The target is a bacterial rhodanese domain-containing protein.

Target sequence: MPYQINFNMSIECIDKDELLRRINEKSASDFVIVDTVAKYDGNKYKIKGAKTVPYPEVVDRRSELAEFDEIIIYCKHKDCIASKKAALGLKLLNIPNVKVYEGGIDEWTALNLPLENE

Starting minibinder sequence: SAKQVERFLRDFIRNFKFDRASLEKVLKESGYDKNPKLAEEILKAGDKNFEAVFKVVEKAKLASQ

Structure prediction before any mutation:
Amino acid sequence: MPYQINFNMSIECIDKDELLRRINEKSASDFVIVDTVAKYDGNKYKIKGAKTVPYPEVVDRRSELAEFDEIIIYCKHKDCIASKKAALGLKLLNIPNVKVYEGGIDEWTALNLPLENE
Amino acid sequence: SAKQVERFLRDFIRNFKFDRASLEKVLKESGYDKNPKLAEEILKAGDKNFEAVFKVVEKAKLASQ
Repeated sequence: MPYQINFNMSIECIDKDELLRRINEKSASDFVIVDTVAKYDGNKYKIKGAKTVPYPEVVDRRSELAEFDEIIIYCKHKDCIASKKAALGLKLLNIPNVKVYEGGIDEWTALNLPLENE
Repeated sequence: SAKQVERFLRDFIRNFKFDRASLEKVLKESGYDKNPKLAEEILKAGDKNFEAVFKVVEKAKLASQ
């Protein structure tokens, strides 16, 4: 690809420790954590500070996400593809800095990491 | 068009099934079936995996710029 932005099919992923660091930061870092599964899974909890955007709504509601410098999407567990499809869709729509927390809500809750009610 | 790409991505992302019939439905709803060469390329990519579909759509989007 000559001079254009390289559209990489790989998805940038972060682990639980990096996500926890984001949540505990007091700096003006402008990020959003996106819960794509709470509405469909009957989950009563989401990751602390997460914005609920069911995965079918992500494209239509991308303007709500684009106002943040960093977008971190998660779904249920590491084998769930919904967050990866949403992230790739956003990248194709020129939404920058989209990452996936692969561990999802299942890992987060199993480790007793910070949650909040839906 | 940009609306056509958006419609395809929305419908592709929300579709739980990943098979040829489901992808044909998404192509029709997005209007990509009116470009039979692109539609066939997308269908062939879908026989591989969902990432391959995104790659074909990316290529088509860049070619239209």

All structures and binding outcomes described here are computed, not measured.

What does F16L do in the loop after the binder's first helix?

Prediction: It comes out ahead of the starting design and becomes the reference, the design on which further replacements are built. F16 rests against target Y55, whereas L16 touches both Y55 and A82. A branched aliphatic side chain may fit this hydrophobic patch better than a flat ring.

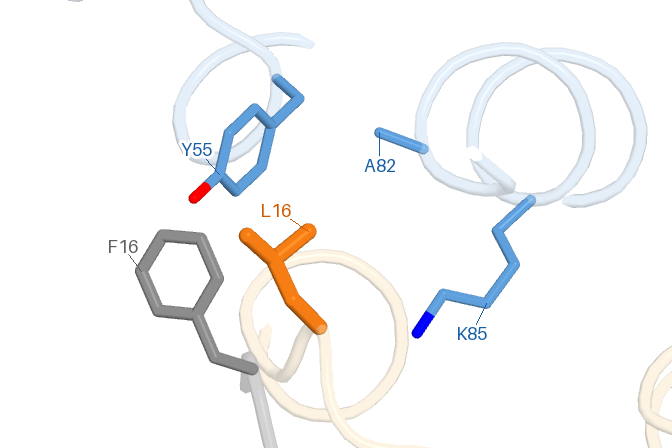
F16L near target Y55, A82 and K85, with the old side chain gray, the new one orange and target residues blue. Only one of the repeated predictions is pictured each time, with dashes for its possible hydrogen bonds; only those that persist from model to model count as bonds in the text.

How does the binder fare with L9A+I13V+K55Q?

Prediction: Predicted affinity rises sharply, and this candidate becomes the reference. In helix 1, A9 keeps target L93 but gives up G89 and L92, while V13 keeps A86 and trades Y55 and K85 for V59. In helix 4, Q55 lies against target M9, which K55 only grazes. Smaller side chains may let helix 1 settle closer, though no single replacement can be credited.

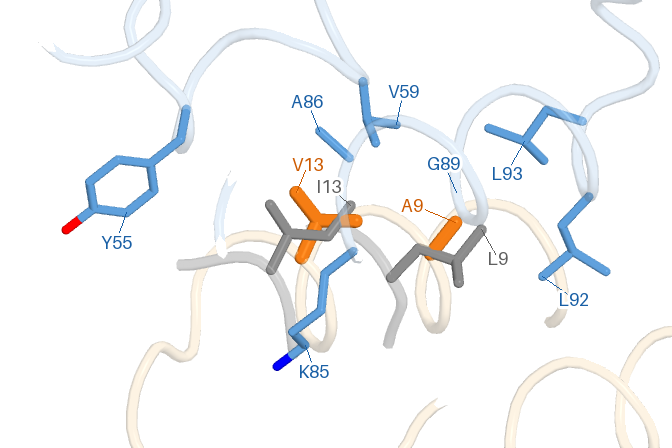
L9A and I13V with target V59, A86, G89, L92 and L93.

What happens with F54M in helix 4?

Prediction: The candidate scores level with the reference, so F54 stays. Methionine retains the ring's contacts with target M9, L88 and L92 but not with K85 and G89. New contacts elsewhere, including a hydrogen bond from binder Q55 to the target's F7 backbone, may compensate.

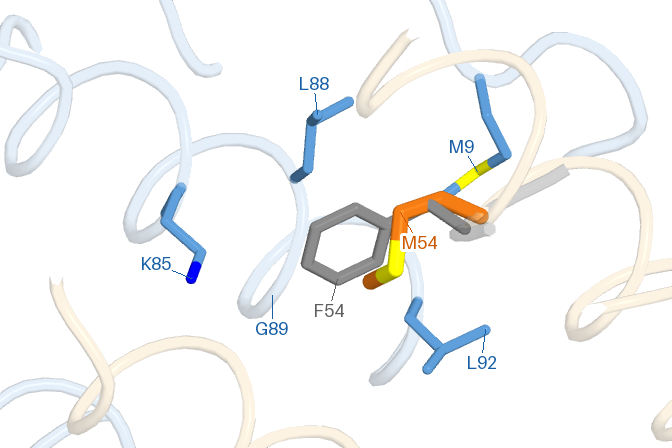
F54M among target M9, K85, L88, G89 and L92.

What is the effect of V13I+L16G+Q55K?

Prediction: There is a large predicted loss, and the reference stands. The candidate cannot be placed reliably on the target. Two replacements restore starting residues, while glycine removes the side chain that meets target Y55 and A82 and may loosen the loop. Their shares of the loss cannot be separated.

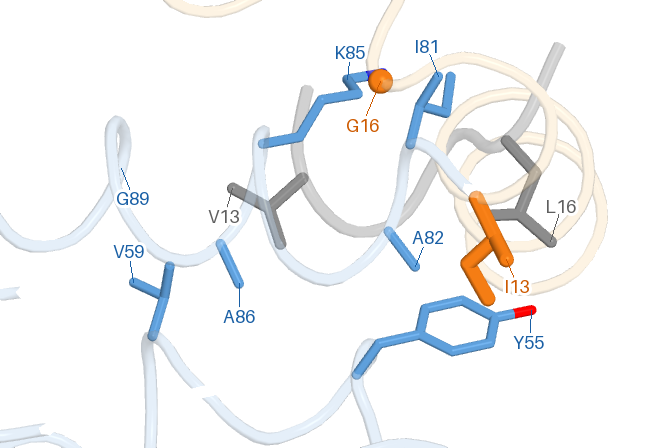
V13I and L16G overlaid on the earlier design's pose, near target Y55, V59, A82 and A86.

Where does F12W+K61R land?

Prediction: It lands far below the reference and is dropped. In helix 1, W12 lies against target K85 and hydrogen-bonds to it through the backbone, just as F12 does. In helix 4, R61 keeps lysine's hydrogen bond to target N94 but loses the one to the L92 backbone. That bond or tryptophan's bulk could matter, but the contacts hardly explain so large a fall.

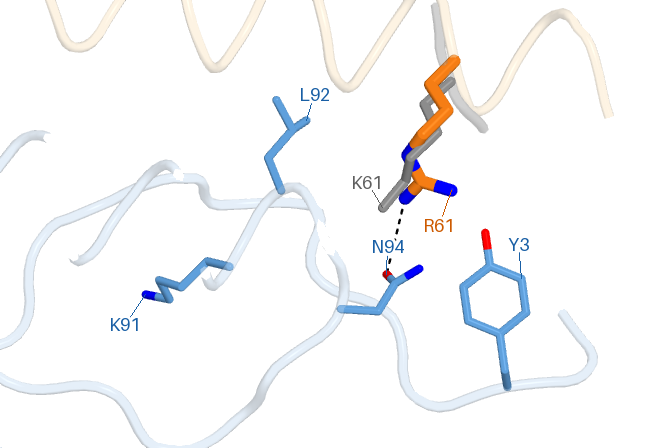
K61R beside target Y3, K91, L92 and N94.

Does R14K, at the end of helix 1, make a difference?

Prediction: Predicted affinity is essentially unchanged, and R14 is kept. Lysine still touches target P56 but lacks arginine's hydrogen bond to that residue's backbone and its salt bridge to target D60. These polar links seem to add little, perhaps because water competes for them.

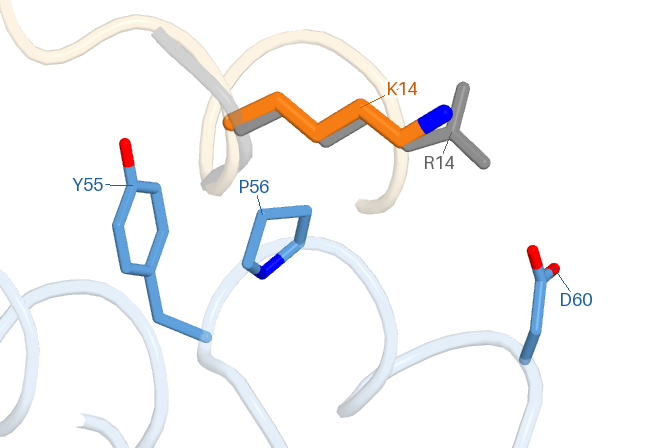
R14K with target Y55, P56 and D60.

What comes of L16W+E58M?

Prediction: The pair comes out behind and is not retained. W16 touches target Y55 but loses leucine's contact with A82, echoing the original phenylalanine. In helix 4, M58 adds target F7 and L92 to the M9 contact that glutamate makes. A poorly fitting ring in the loop might outweigh that extra packing, but neither replacement is tested alone.

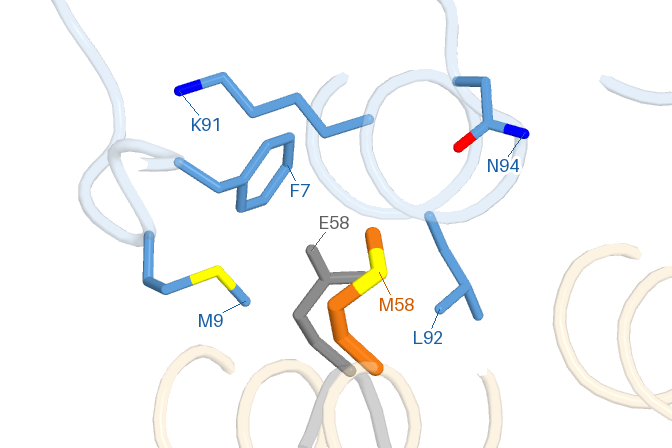
E58M near target F7, M9 and L92.

How does A9V+R10N+K59M compare with the reference?

Prediction: It scores below the reference, which stays. V9 reaches target G89 and L92 as well as L93, as the starting leucine does. N10 still touches target V59, but a hydrogen bond replaces arginine's salt bridge to D60. Binder position 59 makes no lasting contact either way. Added bulk at position 9 and lost charge at 10 are both plausible causes.

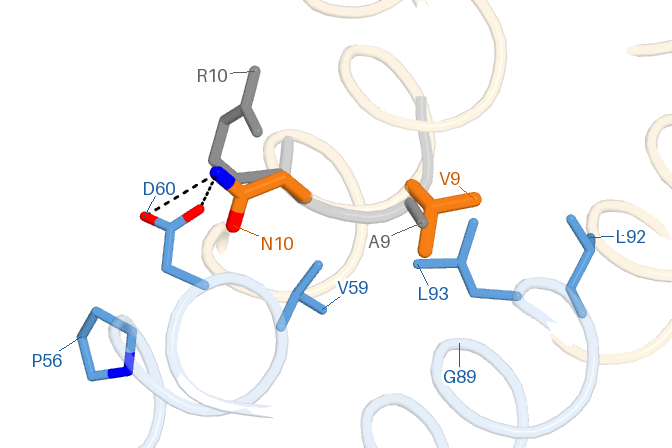
A9V and R10N with target V59, D60, G89, L92 and L93.

And R10K on its own?

Prediction: The result is about even, so R10 remains. Lysine reproduces arginine's packing against target V59 and D60 and its salt bridge to D60, suggesting that either long, positive side chain serves. Binder R14 loses its polar links to the target, again at no evident cost.

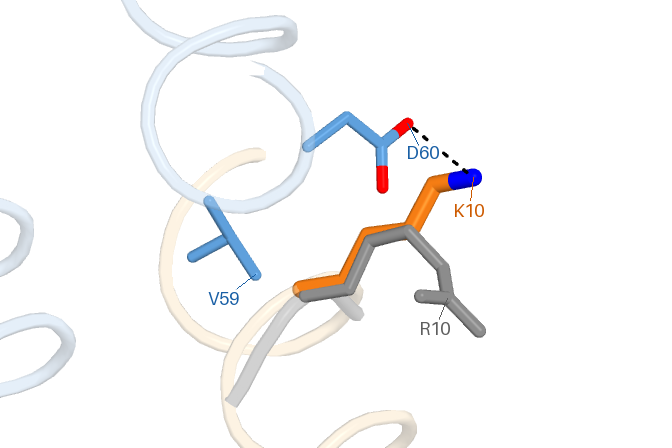
R10K beside target V59 and D60.

What does F50Q do in helix 4?

Prediction: Predicted affinity falls steeply, and the replacement is discarded. F50 spreads across target I11, I81, K84, K85 and L88, whereas glutamine touches only K85. Binder E51 and F54 also lose some packing. The neutral amide apparently gives up hydrophobic contact with little in return.

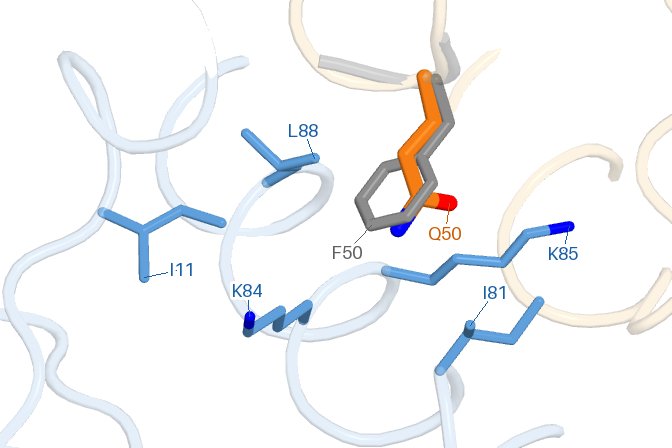
F50Q among target I11, I81, K84, K85 and L88.

How does V13W+F50M turn out?

Prediction: It comes out far behind, with no dependable binding arrangement, and the reference holds. V13 sits against target V59 and A86, where tryptophan probably lacks room, and methionine may not cover the surface that F50 does. Either could contribute.

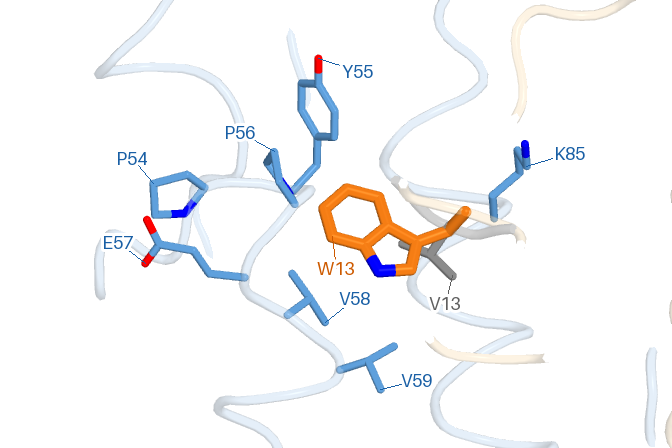
V13W superimposed on the earlier design's pose, near target Y55, P56, V59 and K85.

What follows from D11A+F50D?

Prediction: The pair brings a predicted gain and becomes the reference. Like glutamine, D50 keeps only target K85 from the ring's contacts, but its negative charge adds a salt bridge there. Binder A9, F12 and L16 also pick up target G89, L88 and I81, respectively. Position 11 has no stable target contact before or after, though alanine may steady helix 1. The salt bridge could explain the contrast with F50Q, but its effect cannot be separated from that of D11A.

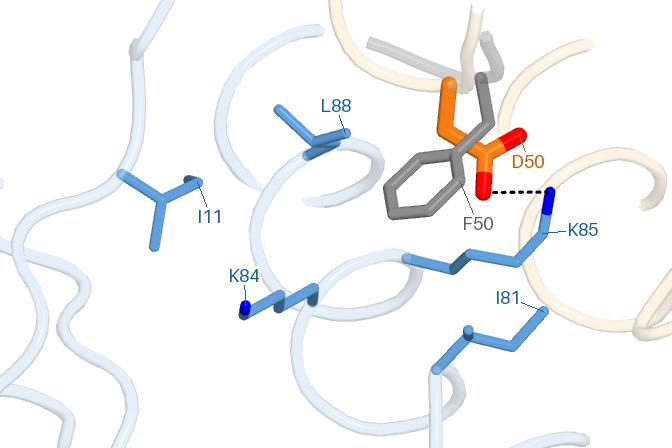
F50D with target I11, I81, K84, K85 and L88.

Where does L16D+E51R leave the binder?

Prediction: It scores far below the reference and is set aside. D16 keeps target Y55 but loses I81 and A82, nonpolar residues ill suited to a carboxylate. In helix 4, R51 touches target M9 in place of glutamate's contact with N8 and hydrogen bonds to S10. The salt bridge from binder D50 to target K85 also disappears, so the cost may arise at several sites.

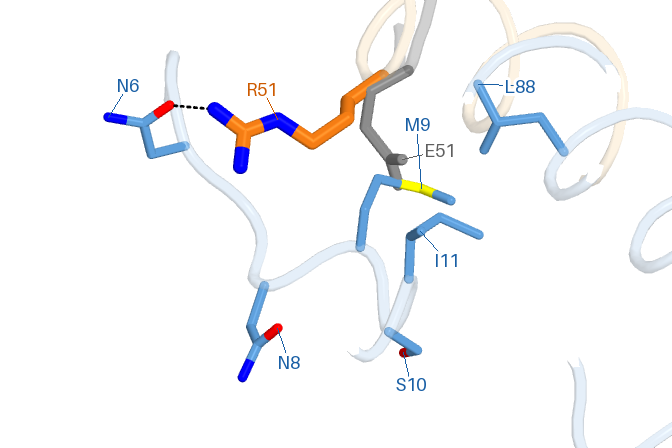
E51R near target N8, M9, S10 and I11.

What does F54M do now that the binder carries A11 and D50?

Prediction: It again scores about even, and F54 stays. Methionine holds target L88 and L92 and exchanges S10 and K91 for M9. Binder E51 loses its hydrogen bonds to target S10, while Q55 gains one to the target's F7 backbone. Hydrophobic contact with L88 and L92 seems to matter more than an aromatic ring.

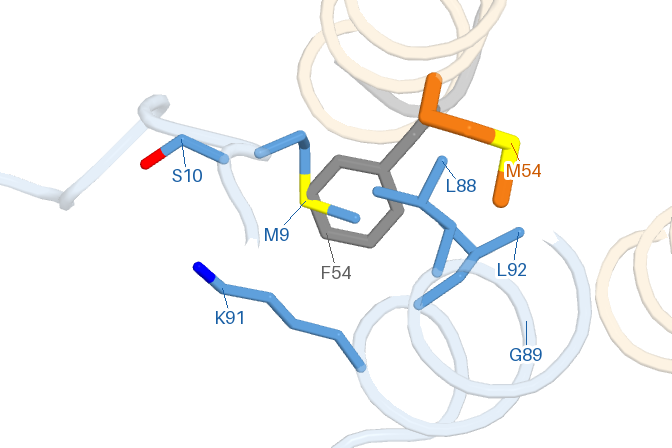
F54M beside target M9, S10, L88, K91 and L92.

What is the outcome of N15S+D50S+E51F?

Prediction: Predicted affinity drops a long way, and none of these is kept. In the loop, S15 preserves the backbone hydrogen bond to target K85. S50 loses the K85 salt bridge and meets target Q4 and I5 instead, while F51 touches M9 and S10 without glutamate's hydrogen bonds. Binder L16 also loses target I81 and A82. The new contacts near the target's N-terminus appear to be a poor exchange.

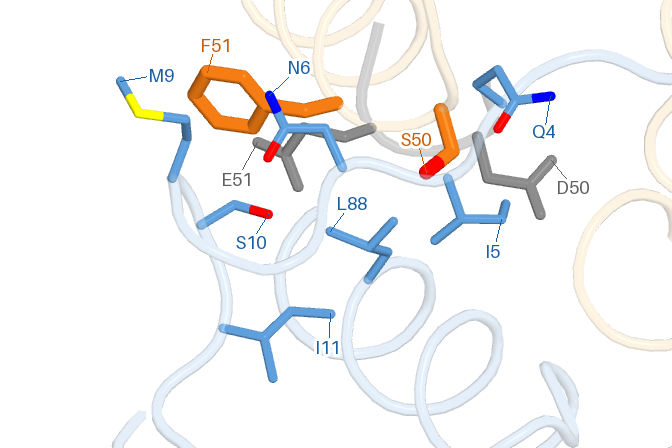
D50S and E51F with target Q4, I5, M9 and S10.

How does the design respond to F8M+F12Y+F54M?

Prediction: The predicted loss is large, the bound position is uncertain, and the reference is retained. In the reference, these phenylalanines together cover a target surface that includes K85, L88 and L92. Since F54M alone is neutral, suspicion falls on the helix 1 replacements or on the combination.

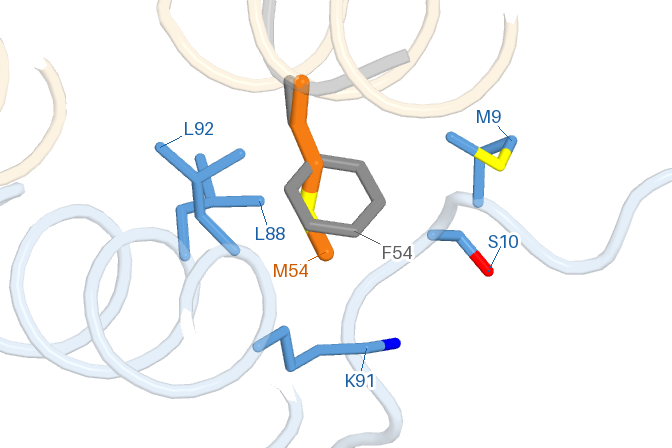
F54M among target M9, S10, L88, K91 and L92.

What about V13L+S22D+E51R?

Prediction: This candidate comes out far behind and is not adopted. It yields no trustworthy complex, so its contacts cannot explain the result. Leucine may crowd the site where V13 meets target V59 and A86, and arginine may disrupt the hydrogen bonding to target S10. Binder S22, in helix 2, has no persistent target contact in the reference.

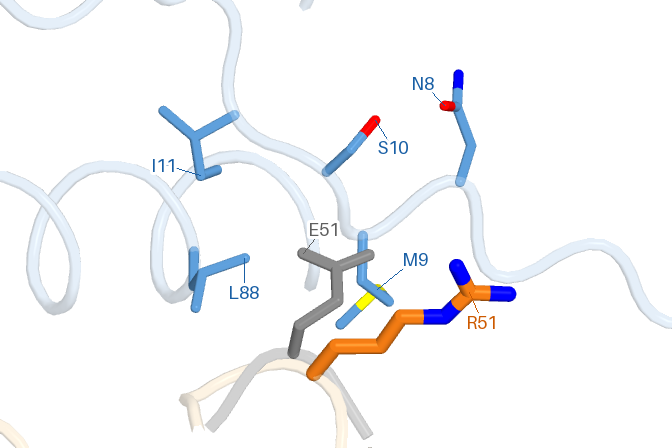
E51R beside target N8, M9, S10, I11 and L88.

The best design overall is the reference established by D11A+F50D. It carries L9A+D11A+I13V+F16L+F50D+K55Q, scores far above the start, and has a confidently predicted interface.

Final sequence: SAKQVERFARAFVRNLKFDRASLEKVLKESGYDKNPKLAEEILKAGDKNDEAVFQVVEKAKLASQ

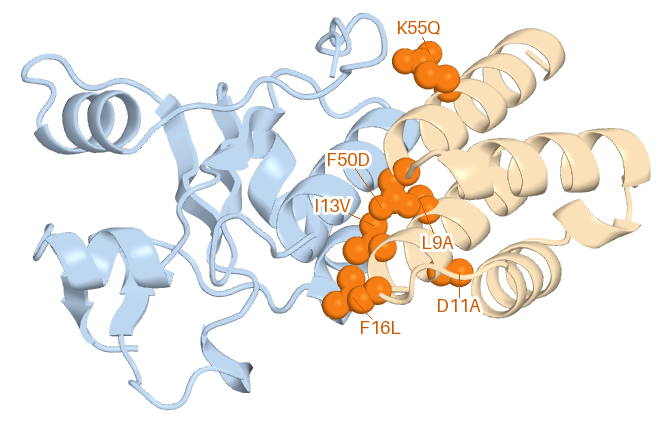
The whole final complex, with the target pale blue, the binder pale orange and side chains that differ from the start as orange spheres.

The predictions favor a binder that covers the target's helical surface from I81 to L93, plus Y55 and V59, with hydrophobic side chains of suitable size. That means small residues at binder positions 9 and 13, leucine at 16, and phenylalanine or methionine at 54, with V5, F8, F12 and V57 completing the cover over target L88 and L92.

Around this core, the favored design has arginine or lysine at 10 facing target D60, aspartate at 50 facing K85 (tested only alongside A11), glutamate at 51 bonding to S10, and lysine at 61 bonding to N94 and the L92 backbone. The binder's backbone at 12 and 15 also holds target K85, and position 14 accepts arginine or lysine.

The clearest thing to avoid is glutamine at 50, which offers neither broad packing nor a salt bridge. On evidence from combined replacements only, the predictions also disfavor more bulk at 9, 12 or 13, glycine, aspartate or tryptophan at 16, and arginine or phenylalanine at 51.